Student: What chemical problem does this site pose?

Tutor: The target, a bacterial HPF/RaiA family ribosome-associated protein, presents a helix and neighboring loop and strand where prolines, a tyrosine and aliphatic side chains mingle with serines and acids. A binder must cover the greasy parts while accommodating the polar ones. All structures and outcomes here are computed, and none is measured.

Student: We have an antibody Fv, numbered sequentially along each chain.

The target is: MQSPLQVDFHGLDPSPAVSYRIERGISHLEKLFPRIIDARVVVEKSHRHQRKGMPYRVRIELNVPGERLVVGREPGLDPAHADVYVAIRDAFAAMERILQDYSRKMRGKVKAHASPVAVGEIARLFPYEGYGFLLTDDQREVYFDANAVLNGNFDHLEVGVRVKFCEELGEKGPQASTVYA

The starting design is: VH: DVQLQESGPSLVKPSQTLSLTCSVTGDSIRYGPVSWIRKFPGNRLEYMGYVFHHGLTSYNPSLKSRISITRDTSKNQYYLDLNSVTTEDTATYYCANFFGQYWGQGTLVTVSA VL: DIVLTQSPATLSVTPGNSVSLSCRASQSVNKDLHWYQQKSHESPRLLIKAASTLASGIPSRFSGSGSGTDFTLSINSVETEDFGMYFCQQSKTNHSTFGGGTKLEIK

Structure prediction before any mutation:
């Protein structure tokens, strides 16, 4: 539901107002892309000779299925980034564009072909929300909807149960098209 | 409409752990982060720390070795644990939303043998 | 720590008169300074946020001013319901702090 968030400050004192703005930005991304695993945000102010107008750098690191997405690796040249809130807004806008590209790339990789039946273990269940996650032997989590479980048997699943499934690449990353309970 | 309410023991012995619960009702998106504040005899207020929905915390440095603030978002509950209490921890304990707009009624905790 | 020094410690006033309460920070807190009222047996009540923004539901006779290190809470035409304790709080840093308070009492 909510991704773990870490916020680090380099070259400035930690700010609760800045941390809150960052948390709101993460919440916005989670509404658009619910499969974010965790997030780290670094707010940095350099100790250079130029004191006034020196820009903040905001780095955002997201772990998503199959990838680690990063923005803000280098300080920008935008003088508006002397305002930390503008730097935050722009970093989150950039990350949203990267997440959109990631989502499109994931959809574009879906191909029609026979999927081999695989085996996984039920790792997490969300009975009220109607979905869960399988853990494969290579430690990947695979999303499945309750409707993918044959014979309506979703309500009979328990964490730790091994099941057979067919994997496909869904709009938000790998998912099970069928779960044989 | 947001309401906060503190609960827990009113008497704790020295060296024990003080544990309080903040129960929050109302629109969950408007709760935001939750803070713990205490008021000592003599009307001195002390900010103890906060926890964000995503688990990010911050603690008063003078309490850092003894304090833990946690949450259970499925129950809309926030928890304060203060270890190794002394009589100097006697105070009225409040939970509030991060922005100070909504406060619980407060609970007096006395630390006494 | 950022120390907030409130003065005076006690302020006696006749209802109908206006008063100003001072909060001085040991270092700049920009505009991240807030004012609370606390009456006996009640929880703190937010009056002013961010130095000068009136909180929801607070009468317009309350106002705040200042930035950096010097802040003022003003009450025009004090009413009997205004007597009690007043606290400032800074939220610029993760180690938020409160002032020692000003007691507003009837003269």

What does heavy F52V, in CDR-H2, do?

Tutor: Predicted binding is about unchanged. However, heavy Phe52 lies against the target's helix at Ser19, Tyr20 and Glu23, whereas valine meets target Phe133 and Tyr143 in a different pose. The tie therefore doesn't show that valine suits the original site. The starting design stays.

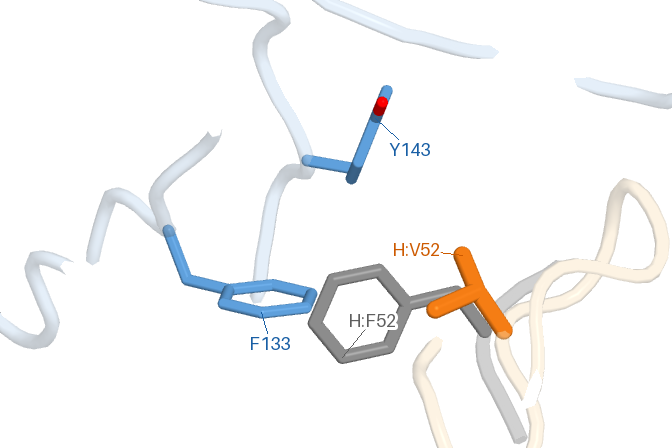
Heavy F52V with target Phe133 and Tyr143, showing old side chains in gray, new ones in orange and target residues in blue. The close-ups each come from a single predicted structure, whose polar contacts are dashed; a bond that most other predictions lack is treated as absent in the text.

Student: And heavy F99L, in CDR-H3?

Tutor: It is predicted to weaken binding greatly. Heavy Phe99 rests on target Tyr20. With leucine, the antibody shifts to target Ala123, Arg124, Leu135 and Glu141, so the pairing of aromatic rings may help hold the original pose.

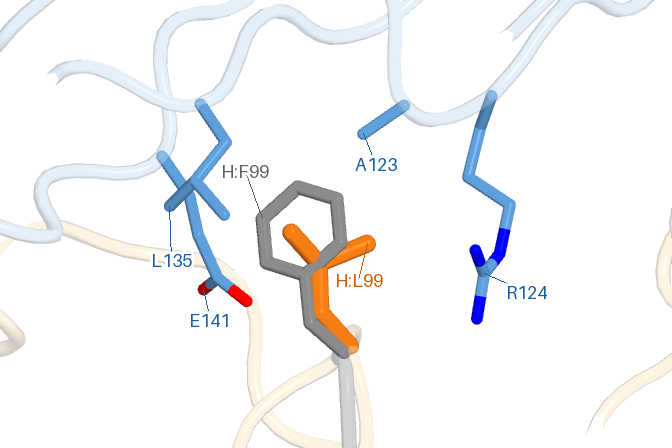
Heavy F99L with target Ala123, Arg124, Leu135 and Glu141.

Student: What about light N94Y, in CDR-L3?

Tutor: Affinity is expected to fall sharply. Light Asn94 only grazes target Pro14, Ser15 and Pro16, and the variant has no reliable pose. Tyrosine may be too bulky beside this loop.

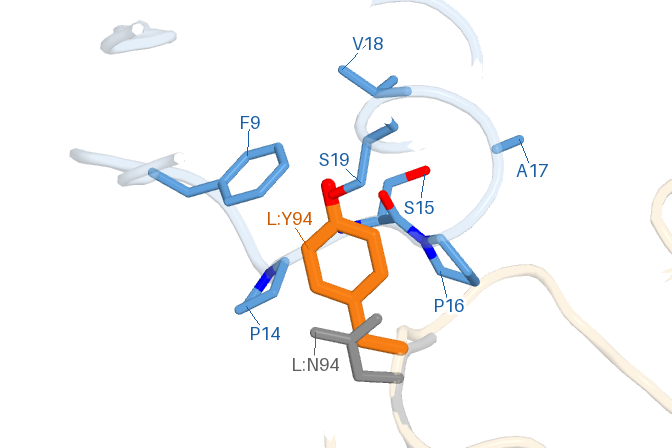
Light N94Y with the target's stretch from Pro14 to Ser19.

Student: How does heavy Y50F fare?

Tutor: This CDR-H2 mutation is predicted to weaken binding severely. Heavy Tyr50 touches target Pro16, and removing just its hydroxyl leaves the antibody without a dependable placement. The contacts don't explain why.

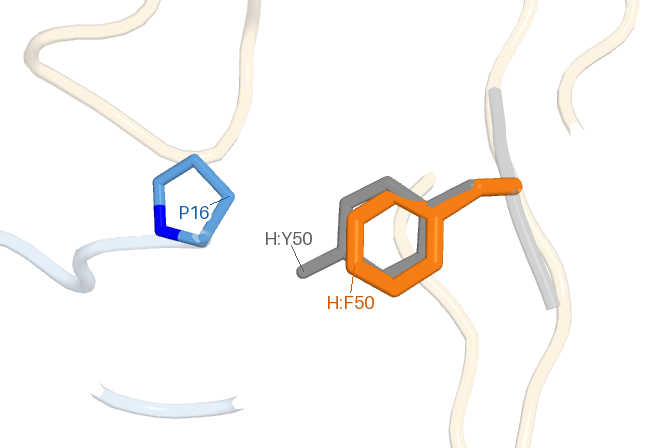
Heavy Y50F with target Pro16.

Student: What happens with heavy F98I + light K92F?

Tutor: The pair is expected to reduce affinity greatly. Heavy Phe98, in CDR-H3, covers target Pro16, while light Lys92, in CDR-L3, brushes Pro14 through Pro16. No trustworthy pose emerges, and we can't tell which mutation is responsible.

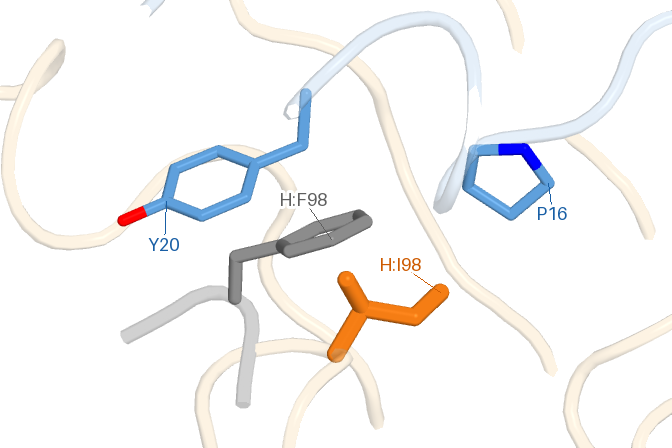
Heavy F98I with target Pro16 and Tyr20.

Student: And heavy H54N, in CDR-H2?

Tutor: A large loss of affinity is predicted. Heavy His54 nestles against target Leu5, Glu23, Ile26 and Ser27, hydrogen bonding to Glu23 and Glu30. Asparagine gives no convincing pose. It can also donate hydrogen bonds, but perhaps offers too little surface for the nonpolar neighbors.

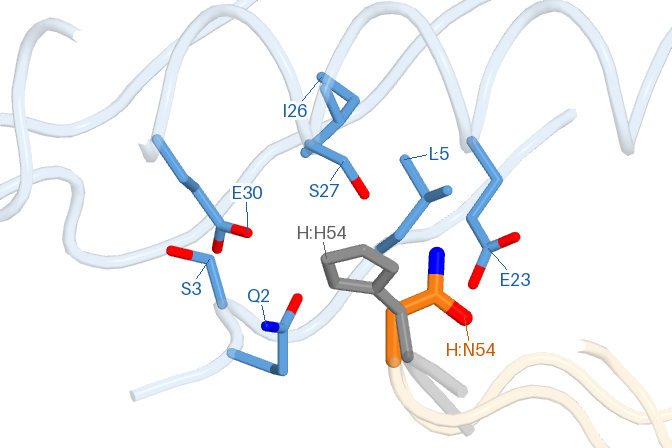
Heavy H54N with target Leu5, Glu23, Ile26, Ser27 and Glu30.

Student: What about heavy F98L + light N94D?

Tutor: Together they are predicted to strengthen binding, and both carry forward in the best design so far. Heavy Leu98 keeps phenylalanine's contact with target Pro16. Light Asp94 replaces a glancing touch with packing on target Pro14 and a hydrogen bond between their backbones. Light Thr93 also reaches target Asp13, while heavy Tyr50 leaves Pro16. A closer fit of CDR-L3 may be the reason, but neither mutation can take the credit alone.

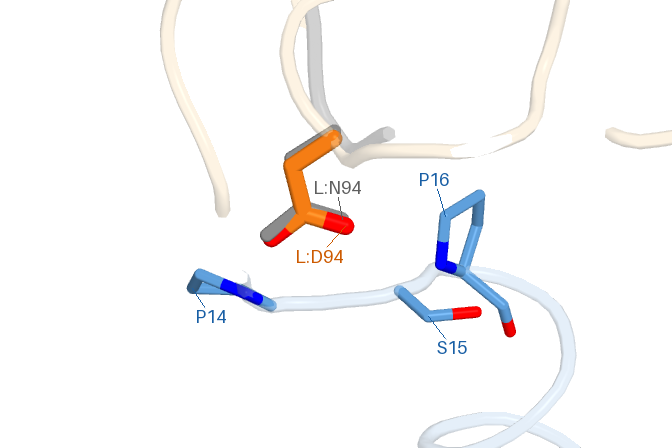
Light N94D with target Pro14, Ser15 and Pro16.

Student: What does heavy H54L do on that background?

Tutor: It is expected to enhance affinity, so it joins the best design so far. Here heavy His54 already touches target Met1 and bonds to the backbone of Leu5. Leucine keeps the packing on Met1, Leu5, Glu23 and Ile26, and its backbone still bonds to Leu5 and Glu23. It gives up Ser27 and the side-chain hydrogen bonds to Glu23 and Glu30. Exposed hydrogen bonds compete with water, so a good nonpolar fit is plausibly worth more.

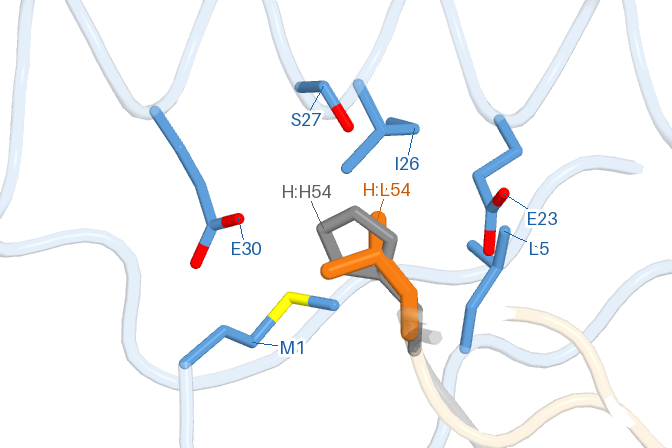
Heavy H54L with target Met1, Leu5, Glu23, Ile26, Ser27 and Glu30.

Student: How about light D94Y?

Tutor: Against the best design so far, it is predicted to weaken binding greatly. Tyrosine spreads across target Pro14, Ser15, Pro16 and Ser19, hydrogen bonding to Ser19, and heavy Leu56 gains target Leu5. But the backbone bond to Pro14 disappears, heavy Leu98 loses target Pro16, and light Thr93 loses target Asp13. The ring seems to make its contacts at its neighbors' expense.

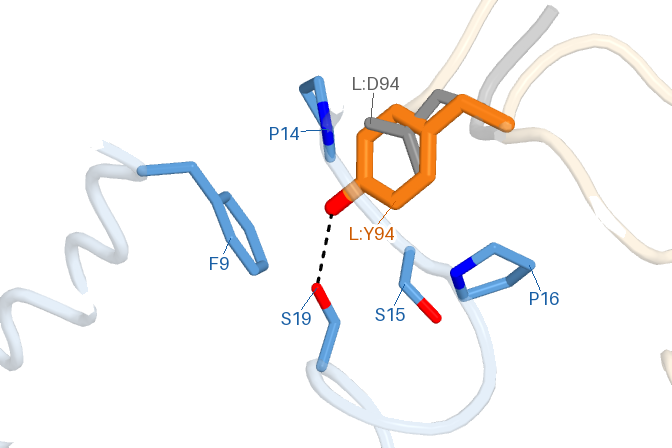
Light D94Y with target Pro14, Ser15, Pro16 and Ser19.

Student: And light D94L?

Tutor: Expected affinity drops steeply. Leucine touches target Pro14 and Pro16, yet the same backbone bond goes, as do those contacts of heavy Leu98 and light Thr93. Since leucine is much smaller than tyrosine, bulk is probably only part of the story, and this position may prefer a short polar side chain.

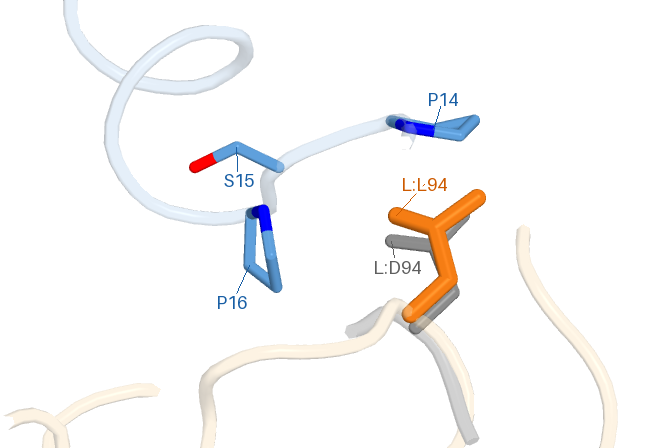
Light D94L with target Pro14, Ser15 and Pro16.

Student: What comes of heavy L56K + heavy L98G?

Tutor: This variant is predicted to weaken binding drastically. Heavy Leu56, in CDR-H2, sits on target Val7, and heavy Leu98 on target Pro16. One mutation brings charge to a greasy contact and the other removes a side chain. Either could explain why no credible pose remains.

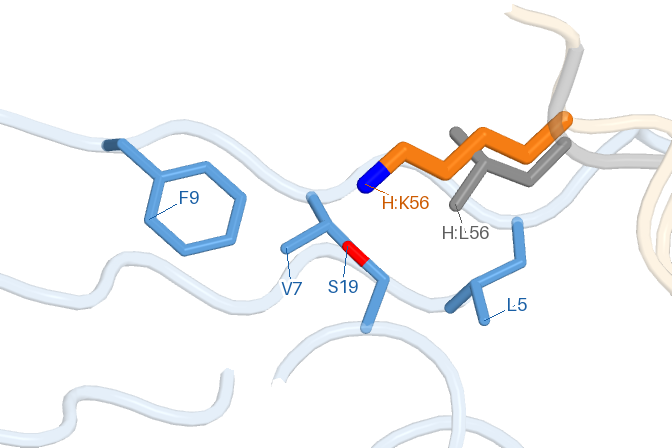
Heavy L56K with target Leu5, Val7, Phe9 and Ser19.

Student: And heavy L54F + light D94Y?

Tutor: They are expected to reduce affinity substantially. Both positions previously bond to the target's backbone, at Leu5 and Pro14 respectively, and the variant can't be placed with confidence. Light D94Y is already unfavorable alone, so this says little about the phenylalanine.

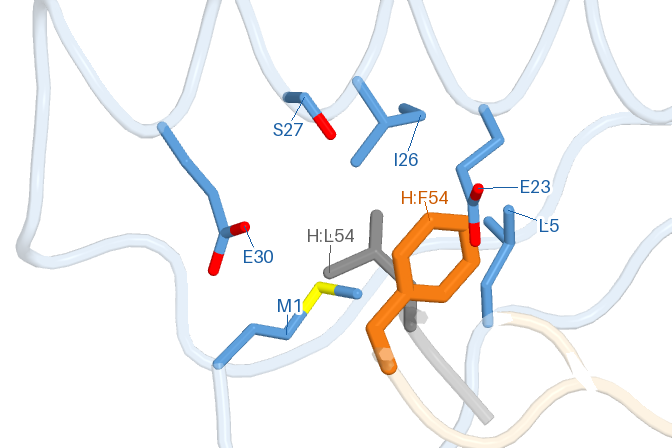
Heavy L54F with target Met1, Leu5, Glu23 and Ile26.

Student: What does heavy L54I do?

Tutor: It is predicted to weaken binding greatly. Isoleucine still touches target Leu5 and Glu23, but loses Met1, Ile26 and both backbone hydrogen bonds. It is leucine's isomer, which points to shape: branching next to the backbone may shorten its reach and disturb the loop.

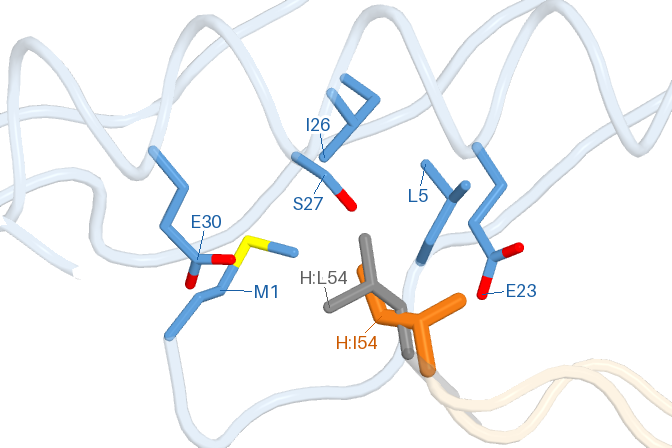
Heavy L54I with target Met1, Leu5, Glu23 and Ile26.

Student: How does heavy F52K fare?

Tutor: Much weaker binding is predicted. The ring's contacts with target Ser19, Tyr20 and Glu23 vanish. In a different pose, lysine hydrogen bonds to target Tyr131 and lies against Phe133 and Tyr143. Valine also leaves the helix, suggesting that heavy Phe52 helps determine where the antibody sits.

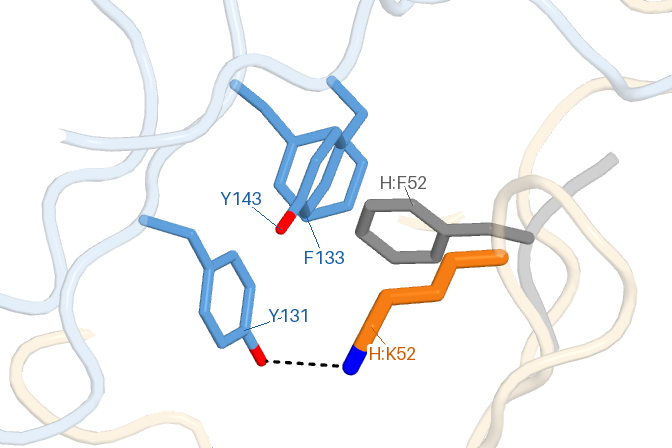
Heavy F52K with target Tyr131, Phe133 and Tyr143.

Student: What about heavy P33Y, in CDR-H1?

Tutor: It is expected to reduce affinity, though more moderately. Proline and tyrosine both contact target Tyr20, so the larger ring gains no new partner. The contacts don't account for the loss, although proline's rigidity may help.

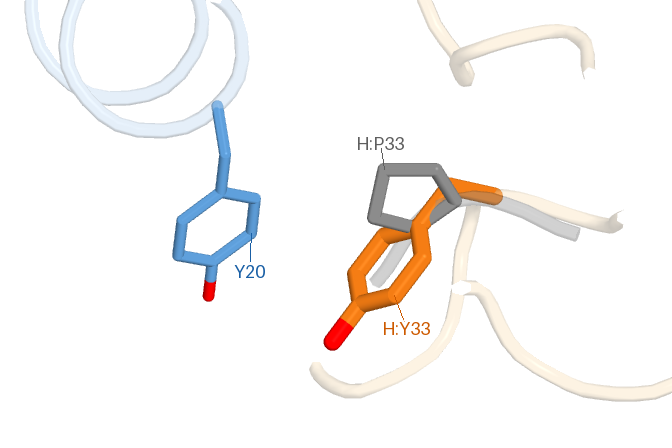
Heavy P33Y with target Tyr20.

Student: And heavy L54T?

Tutor: Predicted affinity falls a long way. Threonine keeps the backbone bond to target Leu5 and touches Glu23, but loses its bond to Glu23 and the packing on Met1, Leu5 and Ile26. Branched like isoleucine, and smaller and more polar, it probably can't fill the patch.

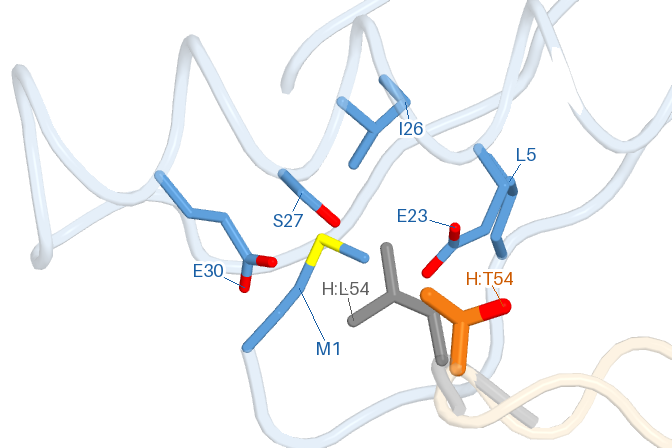
Heavy L54T with target Met1, Leu5, Glu23 and Ile26.

Student: Which design is best overall?

Tutor: The one carrying heavy H54L + heavy F98L + light N94D. It is predicted to bind far more strongly than the starting design, with a confidently modelled interface.

Its sequence is: VH: DVQLQESGPSLVKPSQTLSLTCSVTGDSIRYGPVSWIRKFPGNRLEYMGYVFHLGLTSYNPSLKSRISITRDTSKNQYYLDLNSVTTEDTATYYCANLFGQYWGQGTLVTVSA VL: DIVLTQSPATLSVTPGNSVSLSCRASQSVNKDLHWYQQKSHESPRLLIKAASTLASGIPSRFSGSGSGTDFTLSINSVETEDFGMYFCQQSKTDHSTFGGGTKLEIK

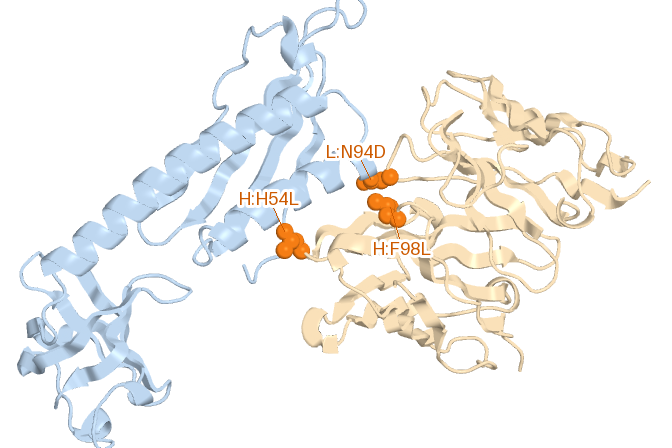
The whole final complex, with the target pale blue, the binder pale orange and side chains that differ from the start as orange spheres.

Student: So what does this target want from a binder?

Tutor: The predictions favor fitted nonpolar packing supported by backbone hydrogen bonds. On the helix, target Tyr20 is best met by aromatic rings at heavy 52 and 99 and proline at heavy 33, while target Glu23 bonds to the backbone of heavy His53 and Leu54. Leucine is the preferred side chain at heavy 54, reaching target Met1, Leu5 and Ile26.

Leucines at heavy 56 and 98 cover target Val7 and Pro16, though their individual contributions are unresolved. Light 94 does best with a short polar aspartate, its backbone bonded to target Pro14, and heavy 50 is best left as tyrosine.

The predictions argue against tyrosine or leucine at light 94, against small polar or beta-branched residues at heavy 54, and against giving up the rings on the helix. Extra contacts are of doubtful value when they displace those that already hold the interface together.